# Antibody Fv designs against an ArnR1-like winged helix-turn-helix protein

The target was the ArnR1-like winged helix-turn-helix domain-containing protein from candidate division MSBL1.

Target sequence (residues cited without a prefix): MRRSKYEVVRDILALAGERSSLSKSKIKRKVGLNYTQVEKYISHLQDKGILLEGREGNPETKYKVSEKGRELKEKLDDVTDYL

Starting Fv (heavy chain H: and light chain L:, each numbered sequentially): VH: QVQLQESGPGLVEPSGTLSLTCAVSGGPVGRHWILTWVRQTPGTGLEWIGEIKALTTTNYNPSLKSRVTISVDKSKNQFSLKLSSVIAADTAAYYCARASKTYLLLRYWGQGTLVTVSS VL: DIQMTQSPSSLSASVGDRVSITCRASQNIGYGVNWYQQKPGKAPKLLINAADMLASGVPSRVSGSGSGTDFTLTISSLQSEDFATYYCQQYYGGSWTFGQGTKVEIK

Computed backbone of the complex, before any changes:
């Protein structure tokens, strides 16, 4: 059964805790997406200002969750707790 | 909008138990959250008392640990602080707060309530 | 337990001044610092998360920097609403700890 877009976004944003960086490979592995899906979600979330490019890391780009993204994650968590 | 409000007696006798409740509205006390108590005096500034994380896991300030209990009542959407064997130094403003388990930041705070320990 | 040493404990400044407040952690905590502003009779207000990320509604004259053990909060041009007490707070360890605060007073 396919997850909703909001469940996928919530899972992506959960990976960017204060002690961990967010990369395409981490999203693919931990959220269970293929690279095409990862590219689509990252592009969309950047367009909405939810993800920002952080300082480039070796070997791949690292991303961080913006304040808008952190607020979104918290709202999604509020909703999830009621279900 | 998430709001927090402390309640409880403002005066406690020495050696008694300080007991406060934090009512949360506009959002849950559920598994994504860290429910926190912080106190403040003019002389010591802000002091973290402790937390209950994800409804189950407690962590307390080592200096207070033997006297502190934090608990949650999910059905009332509330959490509580008990501090036993109080002394004059426990006189403070007490704040409740809710933090995201993911981002570890205290975005929502109560107004604070003054508790005085006096003989 | 991770100690946060804040300096100065107070400072006097005028509107338009640039001020800096520092925190030093007793061990390497990466970016594990928040900054709060508190005005008399009010709860603390989150200004900065993760050393340098401004919270919603915080004006751009406020900034944070640093990593590891040394962290700085800077207000580039003080305004009247900036006279308050500022706290750093670490969240890296199992126990959260605050700096002792810095009171920013009008000169």
């Amino acid at each position: 059964m396919r997850r909703s877009k909001y469940e996928v976004v919530r899972d992506i944003l959960a990976l960017a805790g204060e002690r961990s960086s967010l990369s395409k490979s981490k999203i693919k592995r931990k959220v269970g997406l293929n690279y095409t899906q990862v590219e689509k979600y990252i592009s969309h979330l950047q367009d909405k200002g939810i993800l920002l490019e952080g300082r480039e890391g070796n070997p791949e780009t690292k991303y961080k969750v913006s304040e808008k993204g952190r607020e979104l994650k918290e709202k999604l968590d509020d909703v999830t707790d009621y279900l | 909008q998430v709001q927090l409000q402390e309640s409880g007696p403002g005066l406690v006798e020495p050696s008694g138990t300080l007991s406060l409740t934090c009512a949360v509205s506009g959002g849950p006390v559920g598994r994504h959250w860290i429910l926190t108590w912080v106190r403040q005096t003019p002389g010591t500034g802000l002091e973290w008392i402790g937390e209950i994380k994800a409804l189950t896991t407690t962590n307390y300030n080592p200096s207070l640990k033997s006297r502190v209990t934090i608990s949650v009542d999910k059905s009332k959407n509330q959490f509580s602080l008990k501090l036993s064997s109080v002394i004059a130094a426990d006189t403070a403003a007490y704040y409740c707060a809710r933090a995201s388990k993911t981002y570890l930041l205290l975005r929502y705070w109560g107004q604070g309530t003054l508790v005085t320990v006096s003989s | 337990d991770i100690q946060m040493t804040q300096s100065p404990s107070s400072l006097s400044a005028s509107v338009g001044d640039r001020v800096s407040i520092t925190c030093r952690a007793s061990q390497n905590i990466g970016y594990g610092v928040n900054w709060y502003q508190q005005k008399p009779g009010k709860a603390p207000k989150l200004l900065i998360n993760a050393a340098d990320m401004l919270a919603s509604g915080v004006p751009s004259r406020v900034s944070g920097s640093g990593s590891g053990t040394d962290f700085t909060l800077t207000i580039s041009s003080l305004q009247s609403e900036d006279f308050a007490t500022y706290y750093c707070q670490q969240y890296y360890g199992g126990s959260w700890t605050f700096g002792q605060g810095t009171k920013v007073e009008i000169k």

All structures and binding changes were computational predictions, and none was checked by experiment.

1. The predicted verdict on H:H32R, in CDR-H1, was reduced binding. The histidine had rested against target D77 and D81. Arginine might seem suited to those acids, but the mutant could not be placed reliably, leaving the loss unexplained. The starting Fv remained the template.

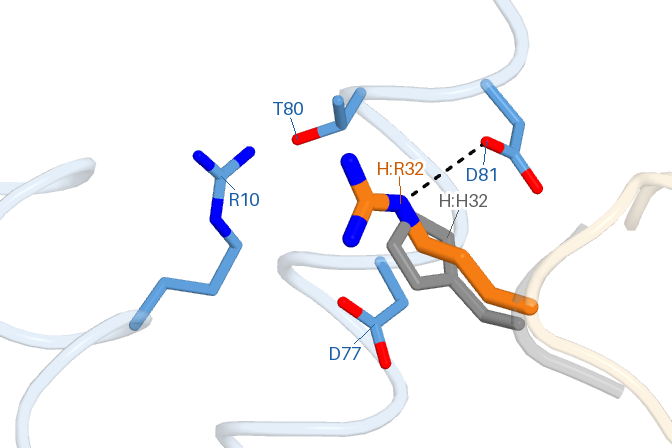
H:H32R beside R10, D77, T80 and D81, with the old side chain gray, the new one orange and target residues blue. Only one of the repeated predictions is pictured each time, with dashes for its possible hydrogen bonds; only those that persist from model to model count as bonds in the text.

2. As far as predicted binding went, H:G27Y + H:G30N in CDR-H1 was highly detrimental. H:G27 had grazed D78 and Y82, and the H:G30 backbone had hydrogen-bonded to D81. No dependable complex emerged. The loop may need glycine's small size or flexibility at one or both sites.

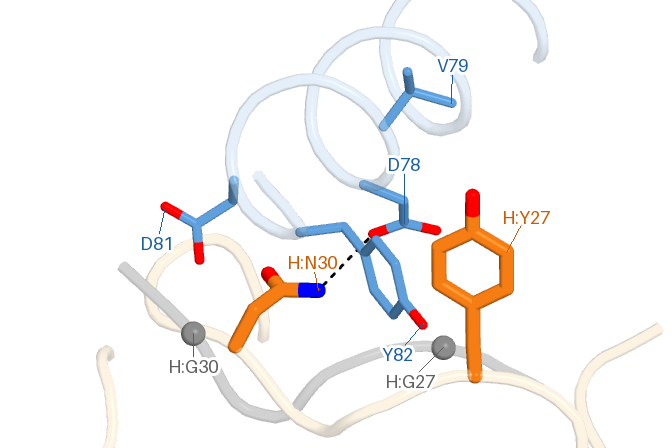
H:G27Y + H:G30N with target D78, V79, D81 and Y82.

3. Relative to the template, H:G26R + H:T102E strengthened the modelled association. In CDR-H3, threonine had touched A14 and hydrogen-bonded to K73. Glutamate kept the A14 contact and formed salt bridges with R10 and K73, plausibly outweighing repulsion from nearby D77. H:G26 in CDR-H1 had skimmed Y82, and its replacement found no lasting partner. Hydrogen bonds appeared from H:H32 to R10 and H:S100 to K73, while H:W33 lost its bond to D81. Both mutations were carried forward.

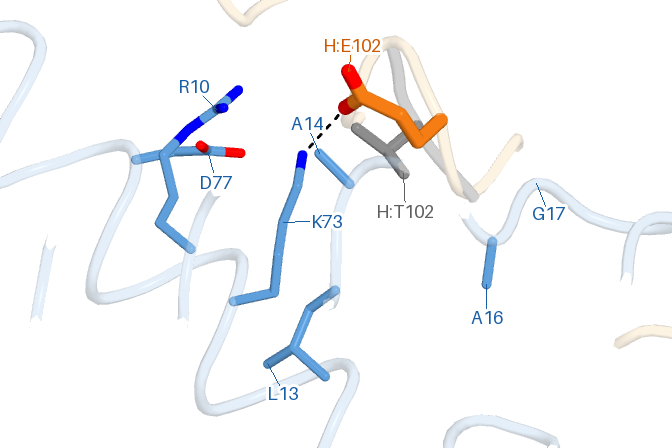
H:T102E among target residues including R10, A14, K73 and D77.

4. For H:R98G + L:L54R, the computed verdict was greatly reduced binding. H:R98 in CDR-H3 had formed a salt bridge with D78, whereas L:L54 in CDR-L2 had only brushed E67. Removing the bridge seemed the likelier cause, though there was no trustworthy structure to inspect.

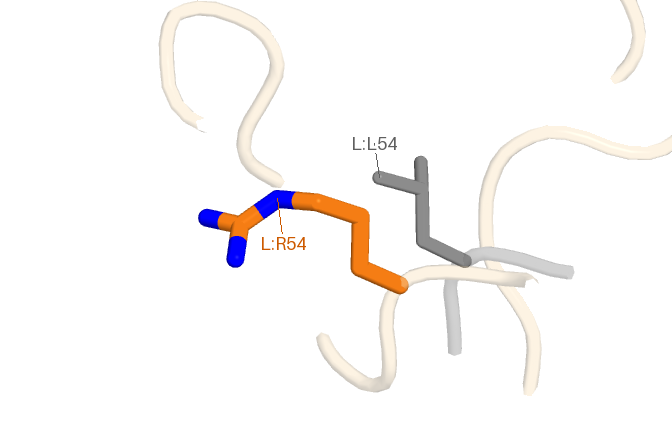
L:L54R, with no target residue close enough to draw.

5. For binding, L:Y91W in CDR-L3 was predicted to be roughly neutral. Tryptophan still lay against E18 but lost tyrosine's hydrogen bond to it, gaining one to R19 through its backbone. These and nearby exchanges apparently balanced out, and the template kept tyrosine.

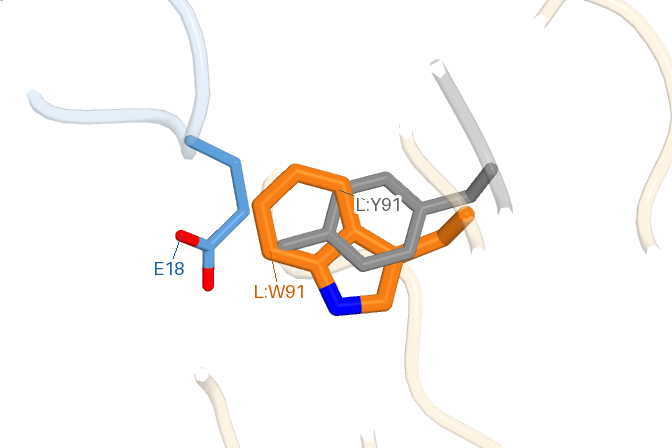
L:Y91W next to target E18.

6. Compared with the template, H:H32R + L:S56K weakened the predicted association. Arginine gained a salt bridge with D77 and still bonded to T80, but replaced histidine's hydrogen bond to R10 with a close approach of positive charges. In CDR-L2, lysine gave up serine's hydrogen bond to E71 and scarcely met E67 or E71. Either change could have hurt.

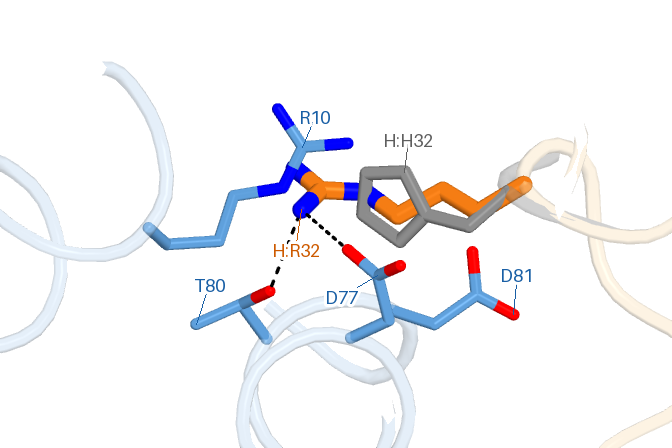
H:H32R with target R10, D77, T80 and D81.

7. The modelled verdict on H:E102D + H:L105T, both in CDR-H3, was reduced binding. Aspartate held the K73 salt bridge but lost R10, perhaps through its shorter reach. H:L105 had lightly touched R70 and E74, and threonine grazed only E74. H:H32 also lost its hydrogen bonds to R10 and T80.

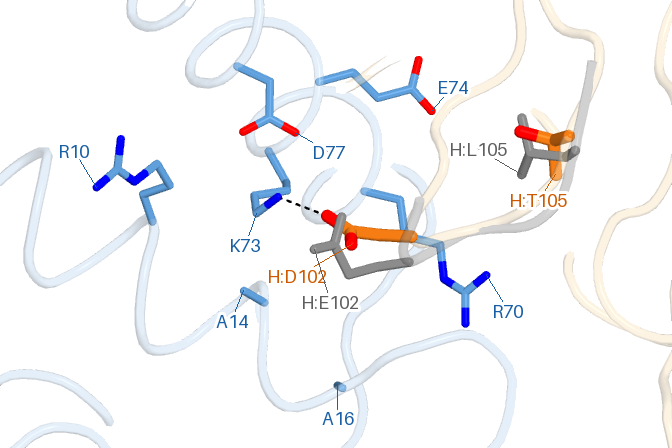
H:E102D + H:L105T near target R10, R70, K73, E74 and D77.

8. In binding terms, H:G30D + L:L54I was predicted to be detrimental. Aspartate put a negative charge beside D81, and the backbone hydrogen bonds to D81 from H:G30 and H:R31 disappeared. Isoleucine, like leucine, hardly reached E67, so repulsion in CDR-H1 was the more plausible explanation.

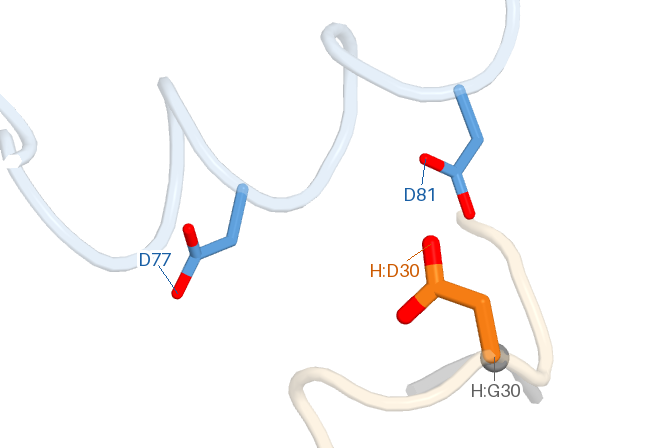
H:G30D beside target D77 and D81.

9. Against the template, H:Y103D + L:A55H sharply weakened the computed association. The CDR-H3 tyrosine had lain along R70 and K73 and hydrogen-bonded to the L13 backbone, while L:A55 in CDR-L2 had minimal contact with E67. The mutant's placement was uncertain, but aspartate probably could not replace the ring's reach and packing, despite those basic neighbors.

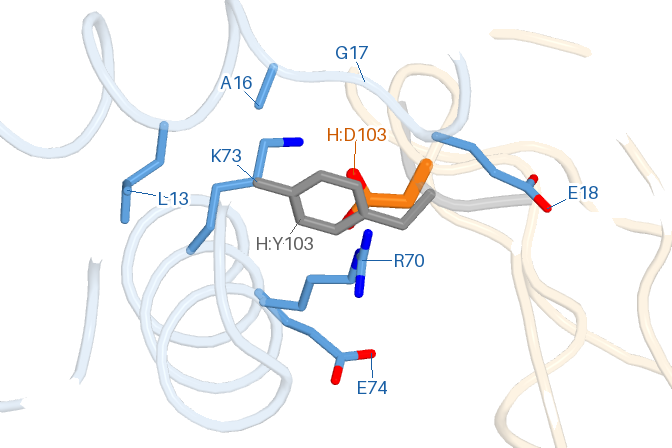
H:Y103D among target residues including L13, R70 and K73.

10. The verdict on H:E102T + H:L105M was lower predicted binding. Restoring threonine exchanged the R10 and K73 salt bridges for glancing contacts, and H:H32 and H:S100 lost hydrogen bonds. Methionine settled against R70 more closely than leucine had. The missing bridges offered a likely reason, but the two mutations' effects were not separated.

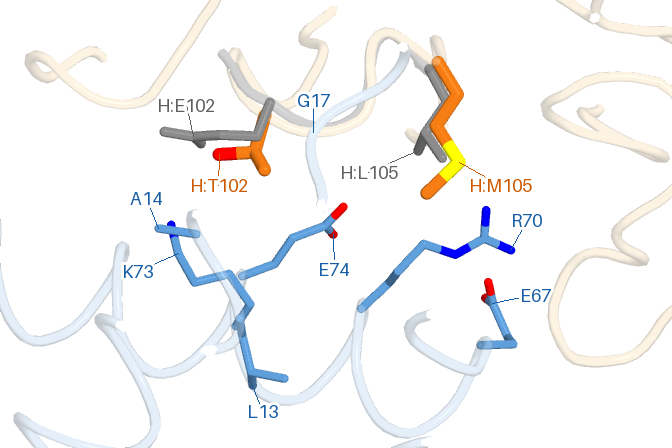
H:E102T + H:L105M near target A14, R70, K73 and E74.

11. As far as modelled binding went, H:G30R + H:R107Y was severely detrimental. H:G30 had bonded to D81 through its backbone, and H:R107 in CDR-H3 had formed salt bridges with E67, E71 and E74. No reliable arrangement was found. Neutral tyrosine presumably suited that acidic cluster poorly, although losing the glycine may also have mattered.

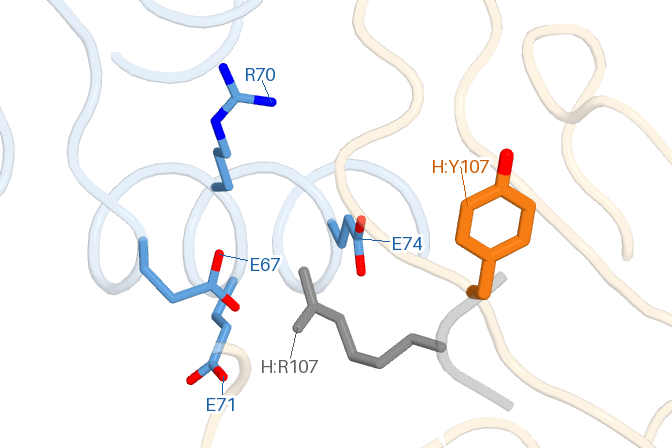
H:R107Y laid onto the earlier design's pose, with target E67, R70, E71 and E74.

12. Relative to the template, H:P28F + H:L104P strengthened the predicted association. H:P28 in CDR-H1 had contacted D78 and D81. Phenylalanine lay against D78 and Y82 and made a backbone hydrogen bond to D78, possibly using the amide hydrogen that proline lacks. In CDR-H3, the new proline nestled against E18, which leucine had only skimmed. H:W33, H:S100 and L:N49 gained hydrogen bonds to D78, D77 and E67 respectively, while the light chain lost packing against E18. Both mutations joined the template.

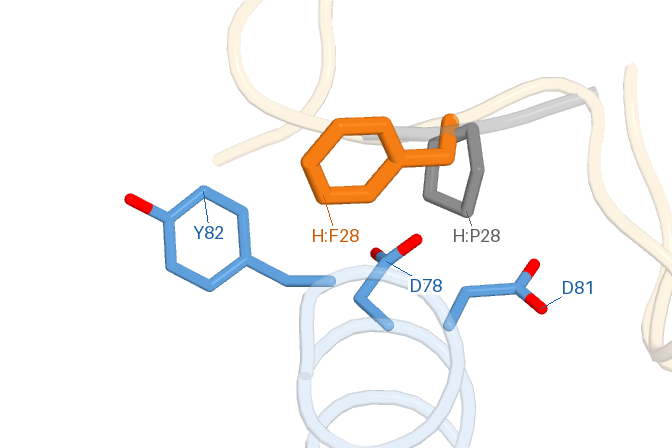
H:P28F with target D78, D81 and Y82.

13. The computed verdict on H:R98K was reduced binding. Lysine kept the charge but lost the D78 salt bridge, and new contacts elsewhere, including H:K74 with D81, did not compensate. Arginine's longer reach and forked tip seemed to matter here.

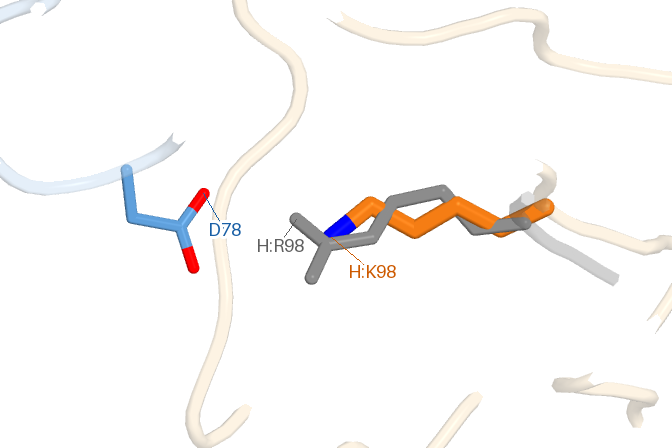
H:R98K beside target D78.

14. For target binding, H:L106F in CDR-H3 was predicted to be beneficial. Neither residue made persistent contact with the target, so the contacts did not explain the gain. The larger ring may have supported the loop from within the Fv. This design became the template.

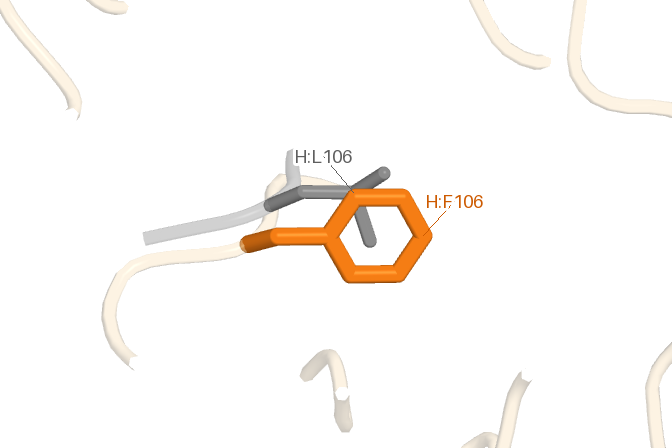
H:L106F, with no target residue near enough to show.

15. Compared with the template, H:S100R in CDR-H3 greatly weakened the modelled association. Serine had hydrogen-bonded to both K73 and D77. The mutant yielded no credible complex, perhaps because arginine crowded the site or repelled K73.

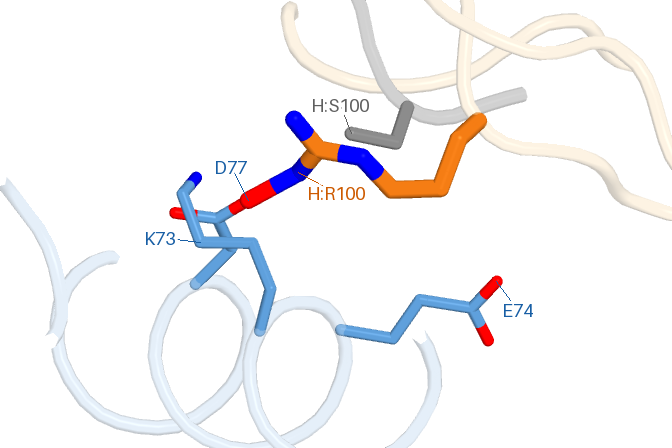
H:S100R with target K73, E74 and D77.

16. For H:E102D + H:Y103W, the predicted verdict was reduced binding. Aspartate retained both the R10 and K73 bridges this time, so its shortness did not always cost a contact. Tryptophan preserved the ring packing but lost the hydrogen bond to the L13 backbone, and H:R107 lost its E71 bridge. Those losses could explain the decline, though neither mutation was tested alone.

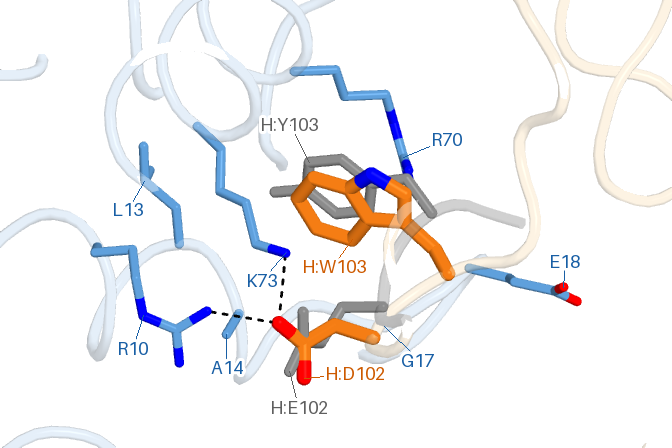
H:E102D + H:Y103W near target R10, L13, G17, R70 and K73.

17. As far as computed binding went, H:L105M was detrimental. Methionine merely brushed E74, where leucine had brushed R70 as well. H:S100 lost its bonds to K73 and D77, and H:R107 its bridge to E71, suggesting an indirect disturbance of CDR-H3. Methionine may therefore have contributed to the decline in design 10.

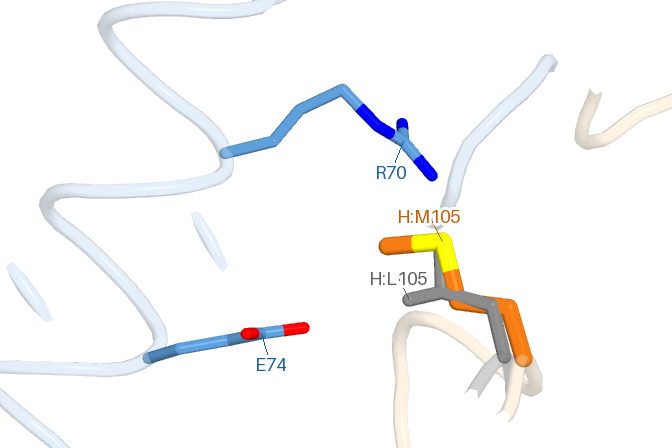
H:L105M beside target R70 and E74.

Design 14 was the best overall, carrying H:G26R + H:P28F + H:T102E + H:L104P + H:L106F. It was predicted to bind far better than the starting Fv, with moderate confidence in its interface.

Final Fv: VH: QVQLQESGPGLVEPSGTLSLTCAVSRGFVGRHWILTWVRQTPGTGLEWIGEIKALTTTNYNPSLKSRVTISVDKSKNQFSLKLSSVIAADTAAYYCARASKEYPLFRYWGQGTLVTVSS VL: DIQMTQSPSSLSASVGDRVSITCRASQNIGYGVNWYQQKPGKAPKLLINAADMLASGVPSRVSGSGSGTDFTLTISSLQSEDFATYYCQQYYGGSWTFGQGTKVEIK

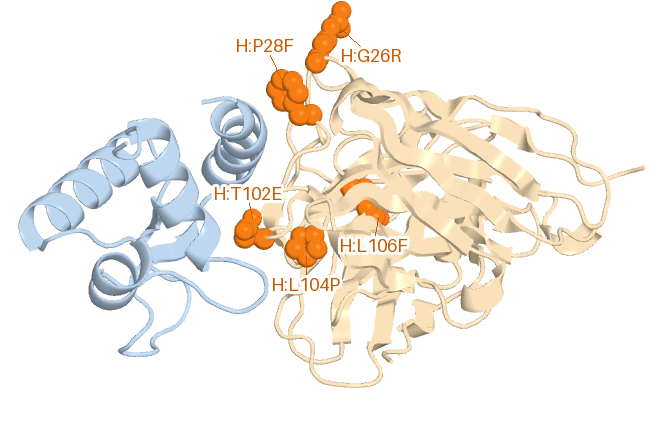
The final complex, with the target pale blue, the binder pale orange and side chains differing from the start as orange spheres.

The predictions favored an interface carried by CDR-H3 and CDR-H1, with arginines facing the acids: H:R98 at D78, H:R107 at E67, E71 and E74, and the untested H:R31 at D81. The mixed charges of R10, K73 and D77 appeared to suit acidic H:E102, small polar H:S100 and hydrogen-bonding H:H32. Aromatic H:F28, H:W33 and H:Y103 combined packing with hydrogen bonds, H:P104 covered E18, and H:F106 helped without steady contact. Framework L:N49, with L:M53 and L:S56, supported the stretch from S66 to E71. The gains involving H:E102, H:F28 and H:P104 came from paired mutations, so their individual value remained inferred.

The predictions argued against replacing H:R98 even with lysine, putting arginine at H:H32 or H:S100, or putting methionine at H:L105. Paired mutations also suggested keeping H:G30, H:Y103 and H:R107, and avoiding an acid beside D81. Although the site was rich in acids, adding positive charge was no dependable route to better predicted binding.